The starting design is a 91-residue minibinder that lies against a bacterial aminoglycoside 6'-N-acetyltransferase, mainly through its second helix. All structures and outcomes here are computed predictions, untested by experiment.

Target: MEKGISPIITLRPATIDDLKLLLYWDTQQHVIDCDPSEDWNWEFELGRAPVWREQLVSELQGEPIGFIQIIDPYYEETHYWGMVEPNKRAIDIWIGEEKNLNKGYGSFMMKLAILRCFANPEVTGILVDPLKSNHKAHRFYERLGFEWRQERVFDQSVCYVYELRKMQLALIPQALNKLGILYSTN

Starting binder: MIDIDKYLTPEEVKEVDKILEKIVDILIEEMEEVEEELDKLAEEYRKKGKLTEKEKREFLRKFSKYAKLFNLLQNVVRFMYERKKLRKKRQ

Structure prediction before any mutation:
């Protein structure tokens, strides 16, 4: 901790104090490109804490750099995922500002989210739904061990569904070494 | 986040720093132990080509423990960083 500054990313709950920042990030072209039809309704949603959802801000050395939403798709109130087995999680993730892209922060943020989900012993798998056109996201999730499941239309968007199953991750040699490096950088 | 250090003497702040550093060391040691246990089970899988259902449950339980320890470590580290940030602002 005192051995010089390592880029350490941490997660915290999003709050109403993040409203202006999240609205600003919604205007960024690379964020829009990931989900062009999404309206987060931040002013209303940041005032709620439904038990099936976590909204998190990722911070680099205390400065906000991105957003992560984790839901339980079985209980999520709009049933966006439709019929889904219990004990799954679904993740939405983005980096807020273009200057922070392509620096490994997204991978680090996603690894934090994965470990957060799997700390619950009942959670068995994690779902993500990048746009079919988002080839960078496909490679990103595949490198992390997510496996393609299907092509699916969500509302107005054609997406790929990927899943990371806890059992598959647990059986891959050195999987924990890949996740464990998240906290210890020189 | 609450700025607890403004309610503490400088000596108490130092003692809290030492306690948090010890907690980090303990968490890392526990994570290393769990990681070693998981590596042994993964090696058994590699040698046998499969795990029994009991072994799979044991592996998943230890993995969840590792993930819990890591998330706790993250929270402690974030708390330590926020304390330093708040102390700088008061100077």
């Amino acid at each position: 901790m005192e051995k010089g500054i390592s880029p350490i990313i941490t997660l915290r709950p999003a709050t109403i104090d993040d409203l202006k920042l999240l609205l600003y990030w919604d205007t960024q072209q690379h964020v829009i490109d990931c989900d062009p039809s999404e309206d987060w309704n931040w002013e209303f949603e940041l005032g709620r804490a439904p038990v099936w959802r976590e909204q998190l801000v990722s911070e680099l050395q205390g400065e906000p750099i991105g957003f992560i939403q984790i839901i339980d798709p079985y209980y999520e109130e709009t049933h966006y995922w439709g019929m889904v087995e219990p004990n799954k999680r679904a993740i939405d993730i983005w980096i807020g500002e273009e200057k922070n892209l392509n620096k490994g922060y997204g991978s680090f943020m996603m690894k934090l989210a994965i470990l957060r989900c799997f700390a619950n012993p009942e959670v068995t798998g994690i779902l993500v739904d990048p746009l079919k056109s988002n080839h960078k996201a496909h490679r990103f999730y595949e490198r992390l061990g997510f496996e393609w499941r299907q092509e699916r239309v969500f509302d107005q968007s054609v997406c790929y569904v990927y899943e990371l199953r806890k059992m598959q991750l647990a059986l891959i040699p050195q999987a924990l070494n890949k996740l464990g490096i998240l906290y210890s950088t020189n | 986040m609450i700025d607890i250090d403004k309610y503490l003497t400088p000596e108490e702040v130092k003692e809290v720093d030492k306690i948090l550093e010890k907690i980090v060391d303990i968490l890392i040691e526990e994570m290393e132990e769990v990681e070693e246990e998981l590596d042994k089970l993964a090696e058994e899988y590699r040698k046998k080509g499969k795990l029994t259902e009991k072994e799979k449950r044991e592996f998943l339980r230890k993995f969840s423990k590792y993930a819990k320890l890591f998330n706790l470590l993250q929270n402690v580290v974030r708390f330590m960083y926020e304390r330093k940030k708040l102390r700088k602002k008061r100077q």

Binder F63 nestles among target F118, K166, L169 and L176. Farther along helix 2, binder F70 meets target L112, L115 and Y183, and binder Y81 reaches the target's Q61–G62 loop. Each candidate makes substitutions in the current lead, the best binder so far.

What does F to L at position 63, in helix 2, do?

Prediction: The candidate ranks lower. Phenylalanine occupies a largely hydrophobic patch around target F118, whereas the leucine version cannot be placed reliably. The smaller side chain probably fills that patch less well.

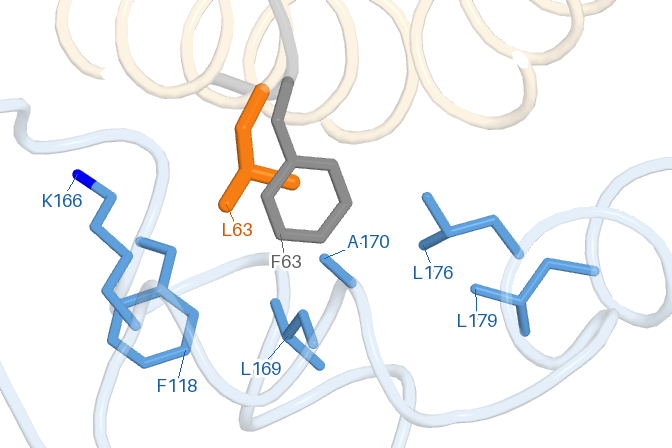
F to L at position 63 near target F118, L169 and L176, with the old side chain gray, the new orange and target residues blue. These views use one predicted model apiece and draw its polar contacts as dashes; only those that persist from model to model count as bonds in the text.

What about L to W at position 51, S to D at 64 and L to M at 73?

Prediction: This set ranks higher and becomes the current lead. In the binder's loop, W51 reaches target M167 and A170, where leucine had no lasting contact. Binder D64 replaces serine's hydrogen bonds with a salt bridge to target K166, while M73 only grazes target Y183, which leucine rested against. Added burial and charge pairing may both help, but the pose shifts and no substitution is isolated.

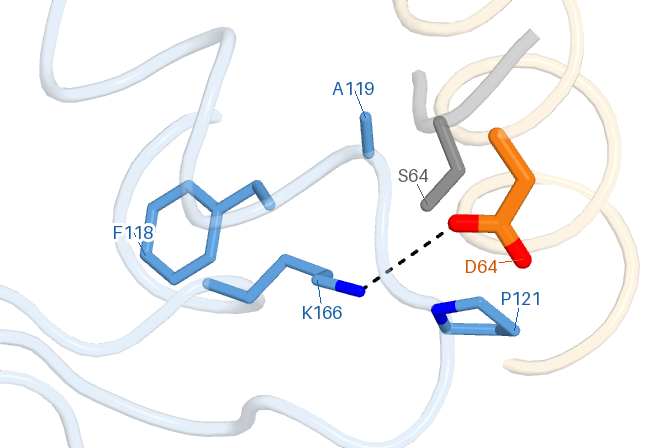
S to D at position 64 beside target P121 and K166.

How does R to M at position 46, in helix 1, fare?

Prediction: It ranks lower. Arginine lies against target P173, while methionine only brushes that residue and L171. Arginine's longer reach may matter here.

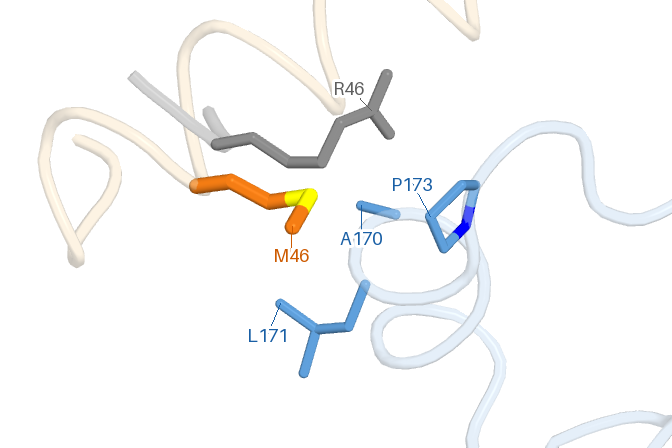
R to M at position 46 near target L171 and P173.

What follows from W to L at position 51, N to Q at 71 and Q to G at 74?

Prediction: The candidate ranks far lower, with no dependable pose. It removes the tryptophan covering target M167 and A170, and the glutamine that hydrogen-bonds to the backbone of target I9. Binder N71 had only marginal contacts to lose. Glycine may also loosen helix 2, but the effects cannot be separated.

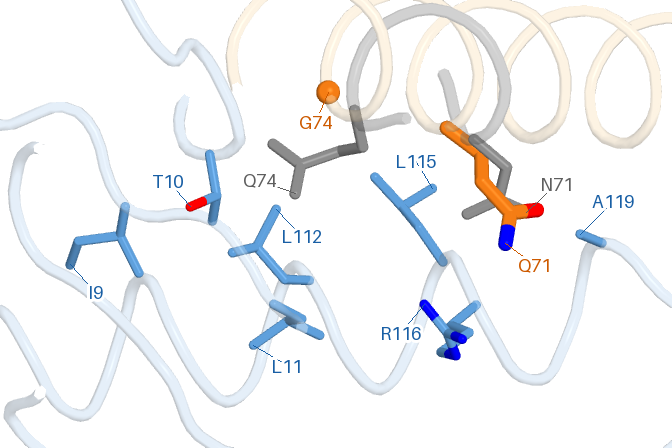
Q to G at position 74 and N to Q at 71 near target I9, T10 and R116.

How about D to R at position 25, D to W at 39 and F to I at 59?

Prediction: Together they rank far lower, and the binder's placement becomes uncertain. Binder F59 had rested on target M167 and A170, while neither helix 1 aspartate touched the target consistently. The contacts do not reveal which change is responsible.

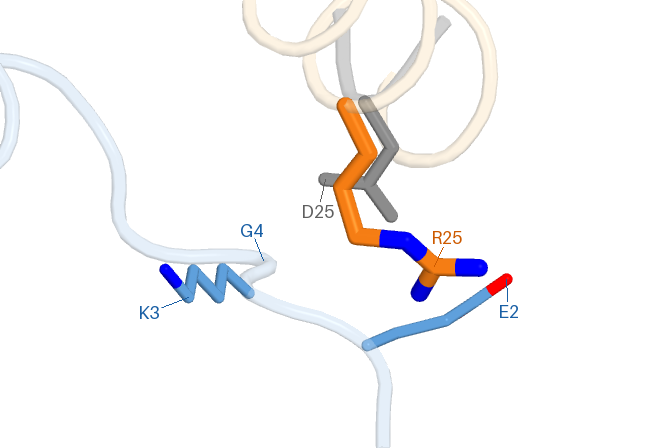
D to R at position 25, overlaid on the earlier pose near target E2, K3 and G4.

What if helix 2 takes F to L at position 70, Q to I at 74 and R to Y at 78?

Prediction: The result ranks far lower and has no trustworthy pose. In the current lead, F70 covers target L112, L115 and L182, Q74 bonds to the target backbone, and R78 lies against target R12. Isoleucine's side chain cannot hydrogen-bond, one possible cause among several.

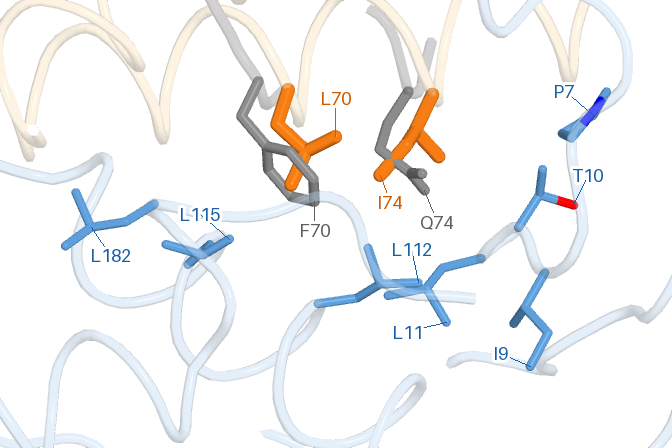
Q to I at position 74 and F to L at 70 near target I9, L112 and L115.

And F to Y at position 70 alone?

Prediction: Tyrosine ranks lower. It meets the same target leucines, and binder V77 gains target I8, but Q74 loses its bond to target I9. The added hydroxyl may be awkward on a large ring in this oily patch.

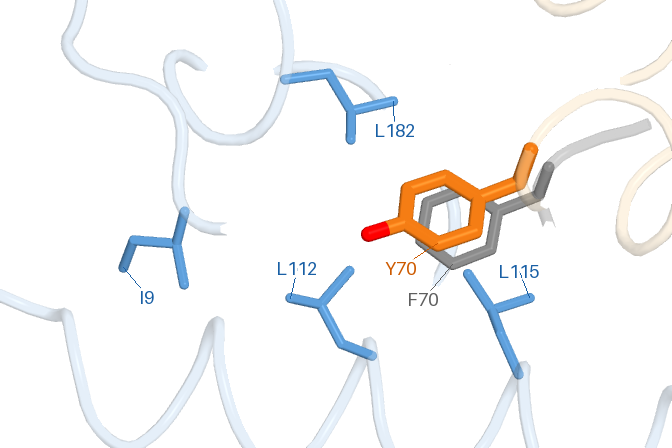
F to Y at position 70 among target L112, L115 and L182.

Where do F to S at position 70, N to L at 71 and R to N at 78 leave the design?

Prediction: It ranks higher, and all three carry forward. Serine merely skims target L112 and L115, but L71 settles onto target R116 and A119, which asparagine hardly reached. Binder N78 trades contact with target R12 for hydrogen bonds to target T10 and the L11 backbone, perhaps also easing charge repulsion.

Elsewhere, binder M31 meets target I181, and binder E35 and Y66 bond to the backbone of target K178 and L179, respectively. These gains plausibly outweigh losing the ring and binder Q74's bond to target I9, though no single substitution can claim the credit.

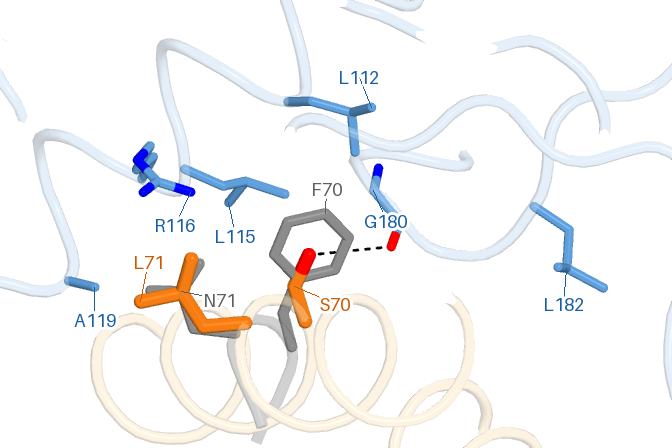
F to S at position 70 and N to L at 71 near target L115, R116 and A119.

What is the effect of D to S at position 25, in helix 1?

Prediction: The candidate ranks far lower. Aspartate had no persistent target contact, while serine bonds to the backbone of target I9 and touches F108 in a different pose. New contacts need not be gains when the whole binder moves. Aspartate may favor the earlier arrangement indirectly.

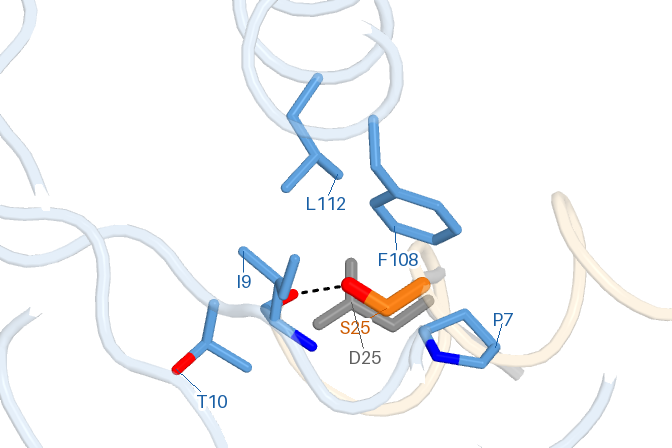
D to S at position 25 near target I9 and F108, with the old binder overlaid on the new pose.

How does I to L at position 28, also in helix 1, compare?

Prediction: Leucine ranks higher and is kept. It rests on target I181, which isoleucine only grazed, suggesting that its branching fits better. Binder R46 and Q74 gain bonds to the backbone of target A170 and I9, respectively, although binder L71 slips off target A119 and Y81 off target I8.

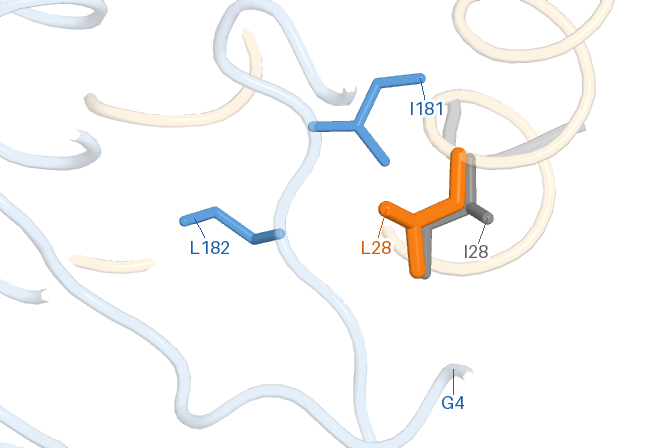
I to L at position 28 beside target I181 and L182.

What happens with Y to W at position 66, in helix 2?

Prediction: This ranks far lower. Tryptophan retains contact with target L115 and L179 and adds L176, but loses tyrosine's hydrogen bond to the L179 backbone. Binder M31, E35 and F63 also lose contacts, so the bulkier ring may disturb the surrounding fit.

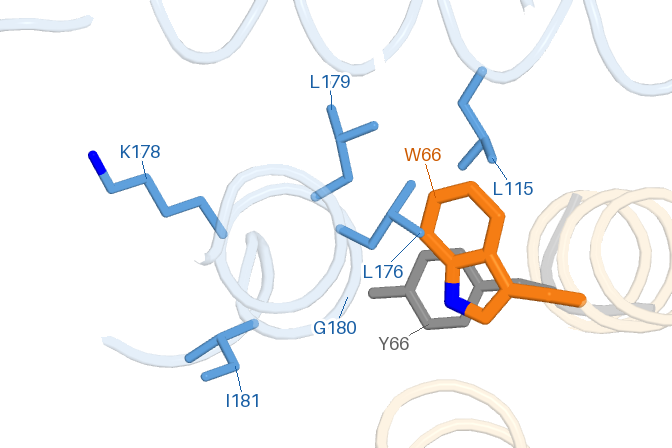
Y to W at position 66 among target L115, L176 and L179.

What about Y to S at position 66?

Prediction: Serine also ranks far lower, leaving the pose unresolved. It keeps a hydroxyl but lacks the ring that covered target L115 and L179. Both replacements suggest that tyrosine's particular size and reach matter.

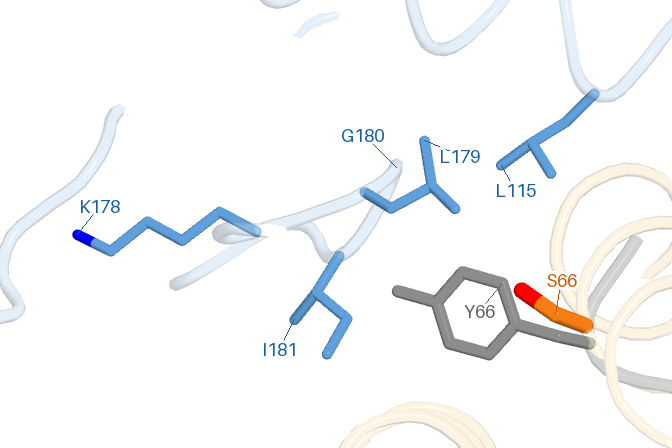
Y to S at position 66, overlaid on the earlier pose near target L115 and L179.

How does K to R at position 56, early in helix 2, turn out?

Prediction: The candidate ranks lower. Both positive side chains lie on target M167, so the local contact offers no explanation. The cost may lie in helix 1, where M31 loses target I181, and A42 and R46 lose target A170.

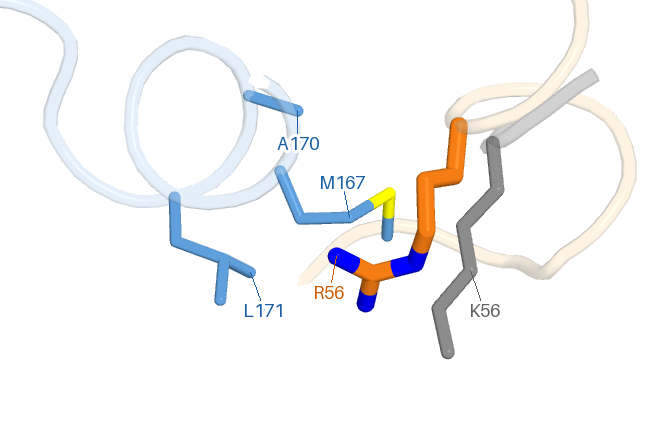
K to R at position 56 beside target M167.

What comes of Q to D at position 74?

Prediction: Aspartate ranks lower. Glutamine bonds to the backbone of target I9 and L11 and touches T10 and L112, whereas aspartate keeps only T10. It is shorter, charged and unable to donate a side-chain hydrogen bond, which probably suits this backbone poorly.

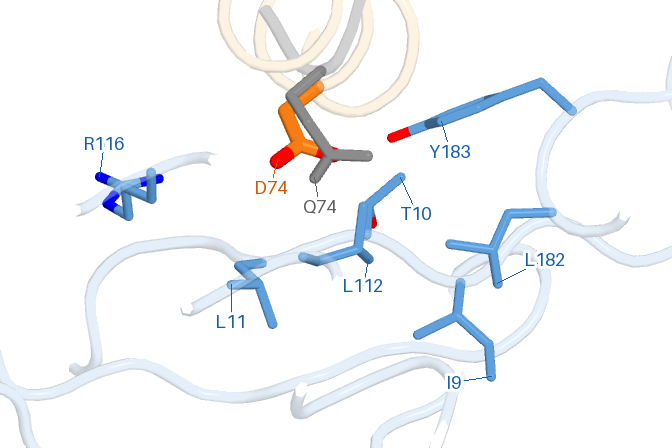
Q to D at position 74 near target I9, T10 and L11.

What does F to I at position 59, in helix 2, do by itself?

Prediction: It ranks higher and becomes the current lead. Phenylalanine pressed on target M167 and A170, while isoleucine only brushes A170 and L171. Binder A42, W51 and F63 gain target P173, L171 and A170, respectively, as some helix 1 contacts disappear. The smaller residue may let its neighbors settle. Its earlier poor showing may therefore reflect the accompanying substitutions at 25 and 39, though the lead differed then.

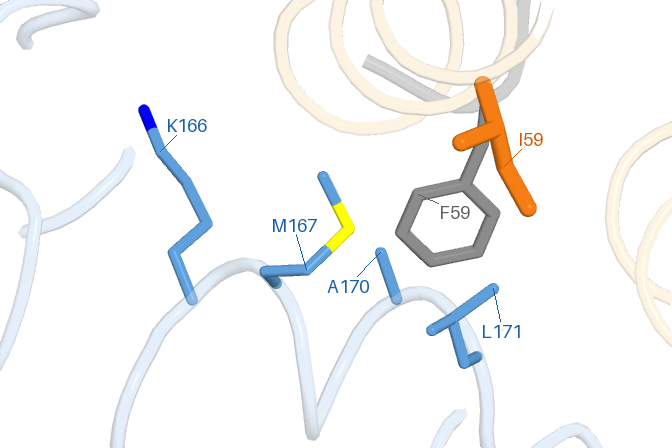
F to I at position 59 near target M167, A170 and L171.

This candidate is the best overall, ranking far higher than the start with a confidently predicted interface. It carries L28, W51, I59, D64, S70, L71, M73 and N78.

Final binder: MIDIDKYLTPEEVKEVDKILEKIVDILLEEMEEVEEELDKLAEEYRKKGKWTEKEKREILRKFDKYAKLSLLMQNVVNFMYERKKLRKKRQ

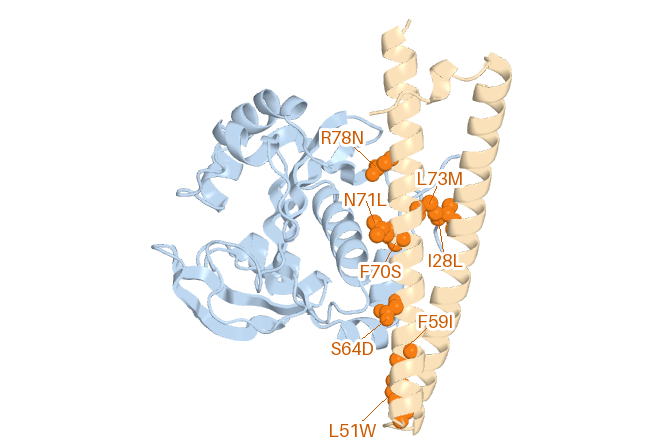
The final complex, with the target pale blue, the binder pale orange and side chains that differ from the start as orange spheres.

The predictions favor a helix with an aromatic center: F63 against target F118, L169 and L176, and Y66 against target L115 and L179. Polar partners flank it, with D64 pairing with target K166 and the amides Q74 and N78 bonding to the target backbone. Binder W51 and L71 add nonpolar contact, although they, D64 and N78 are supported only in combinations. Leucine is preferred at 28, arginine at 46, lysine at 56 and isoleucine at 59, while position 70 needs no ring in this setting.

The predictions disfavor shrinking binder F63, making Y66 larger or smaller, removing the amide at 74, and replacing D25, even though it makes no lasting contact with the target.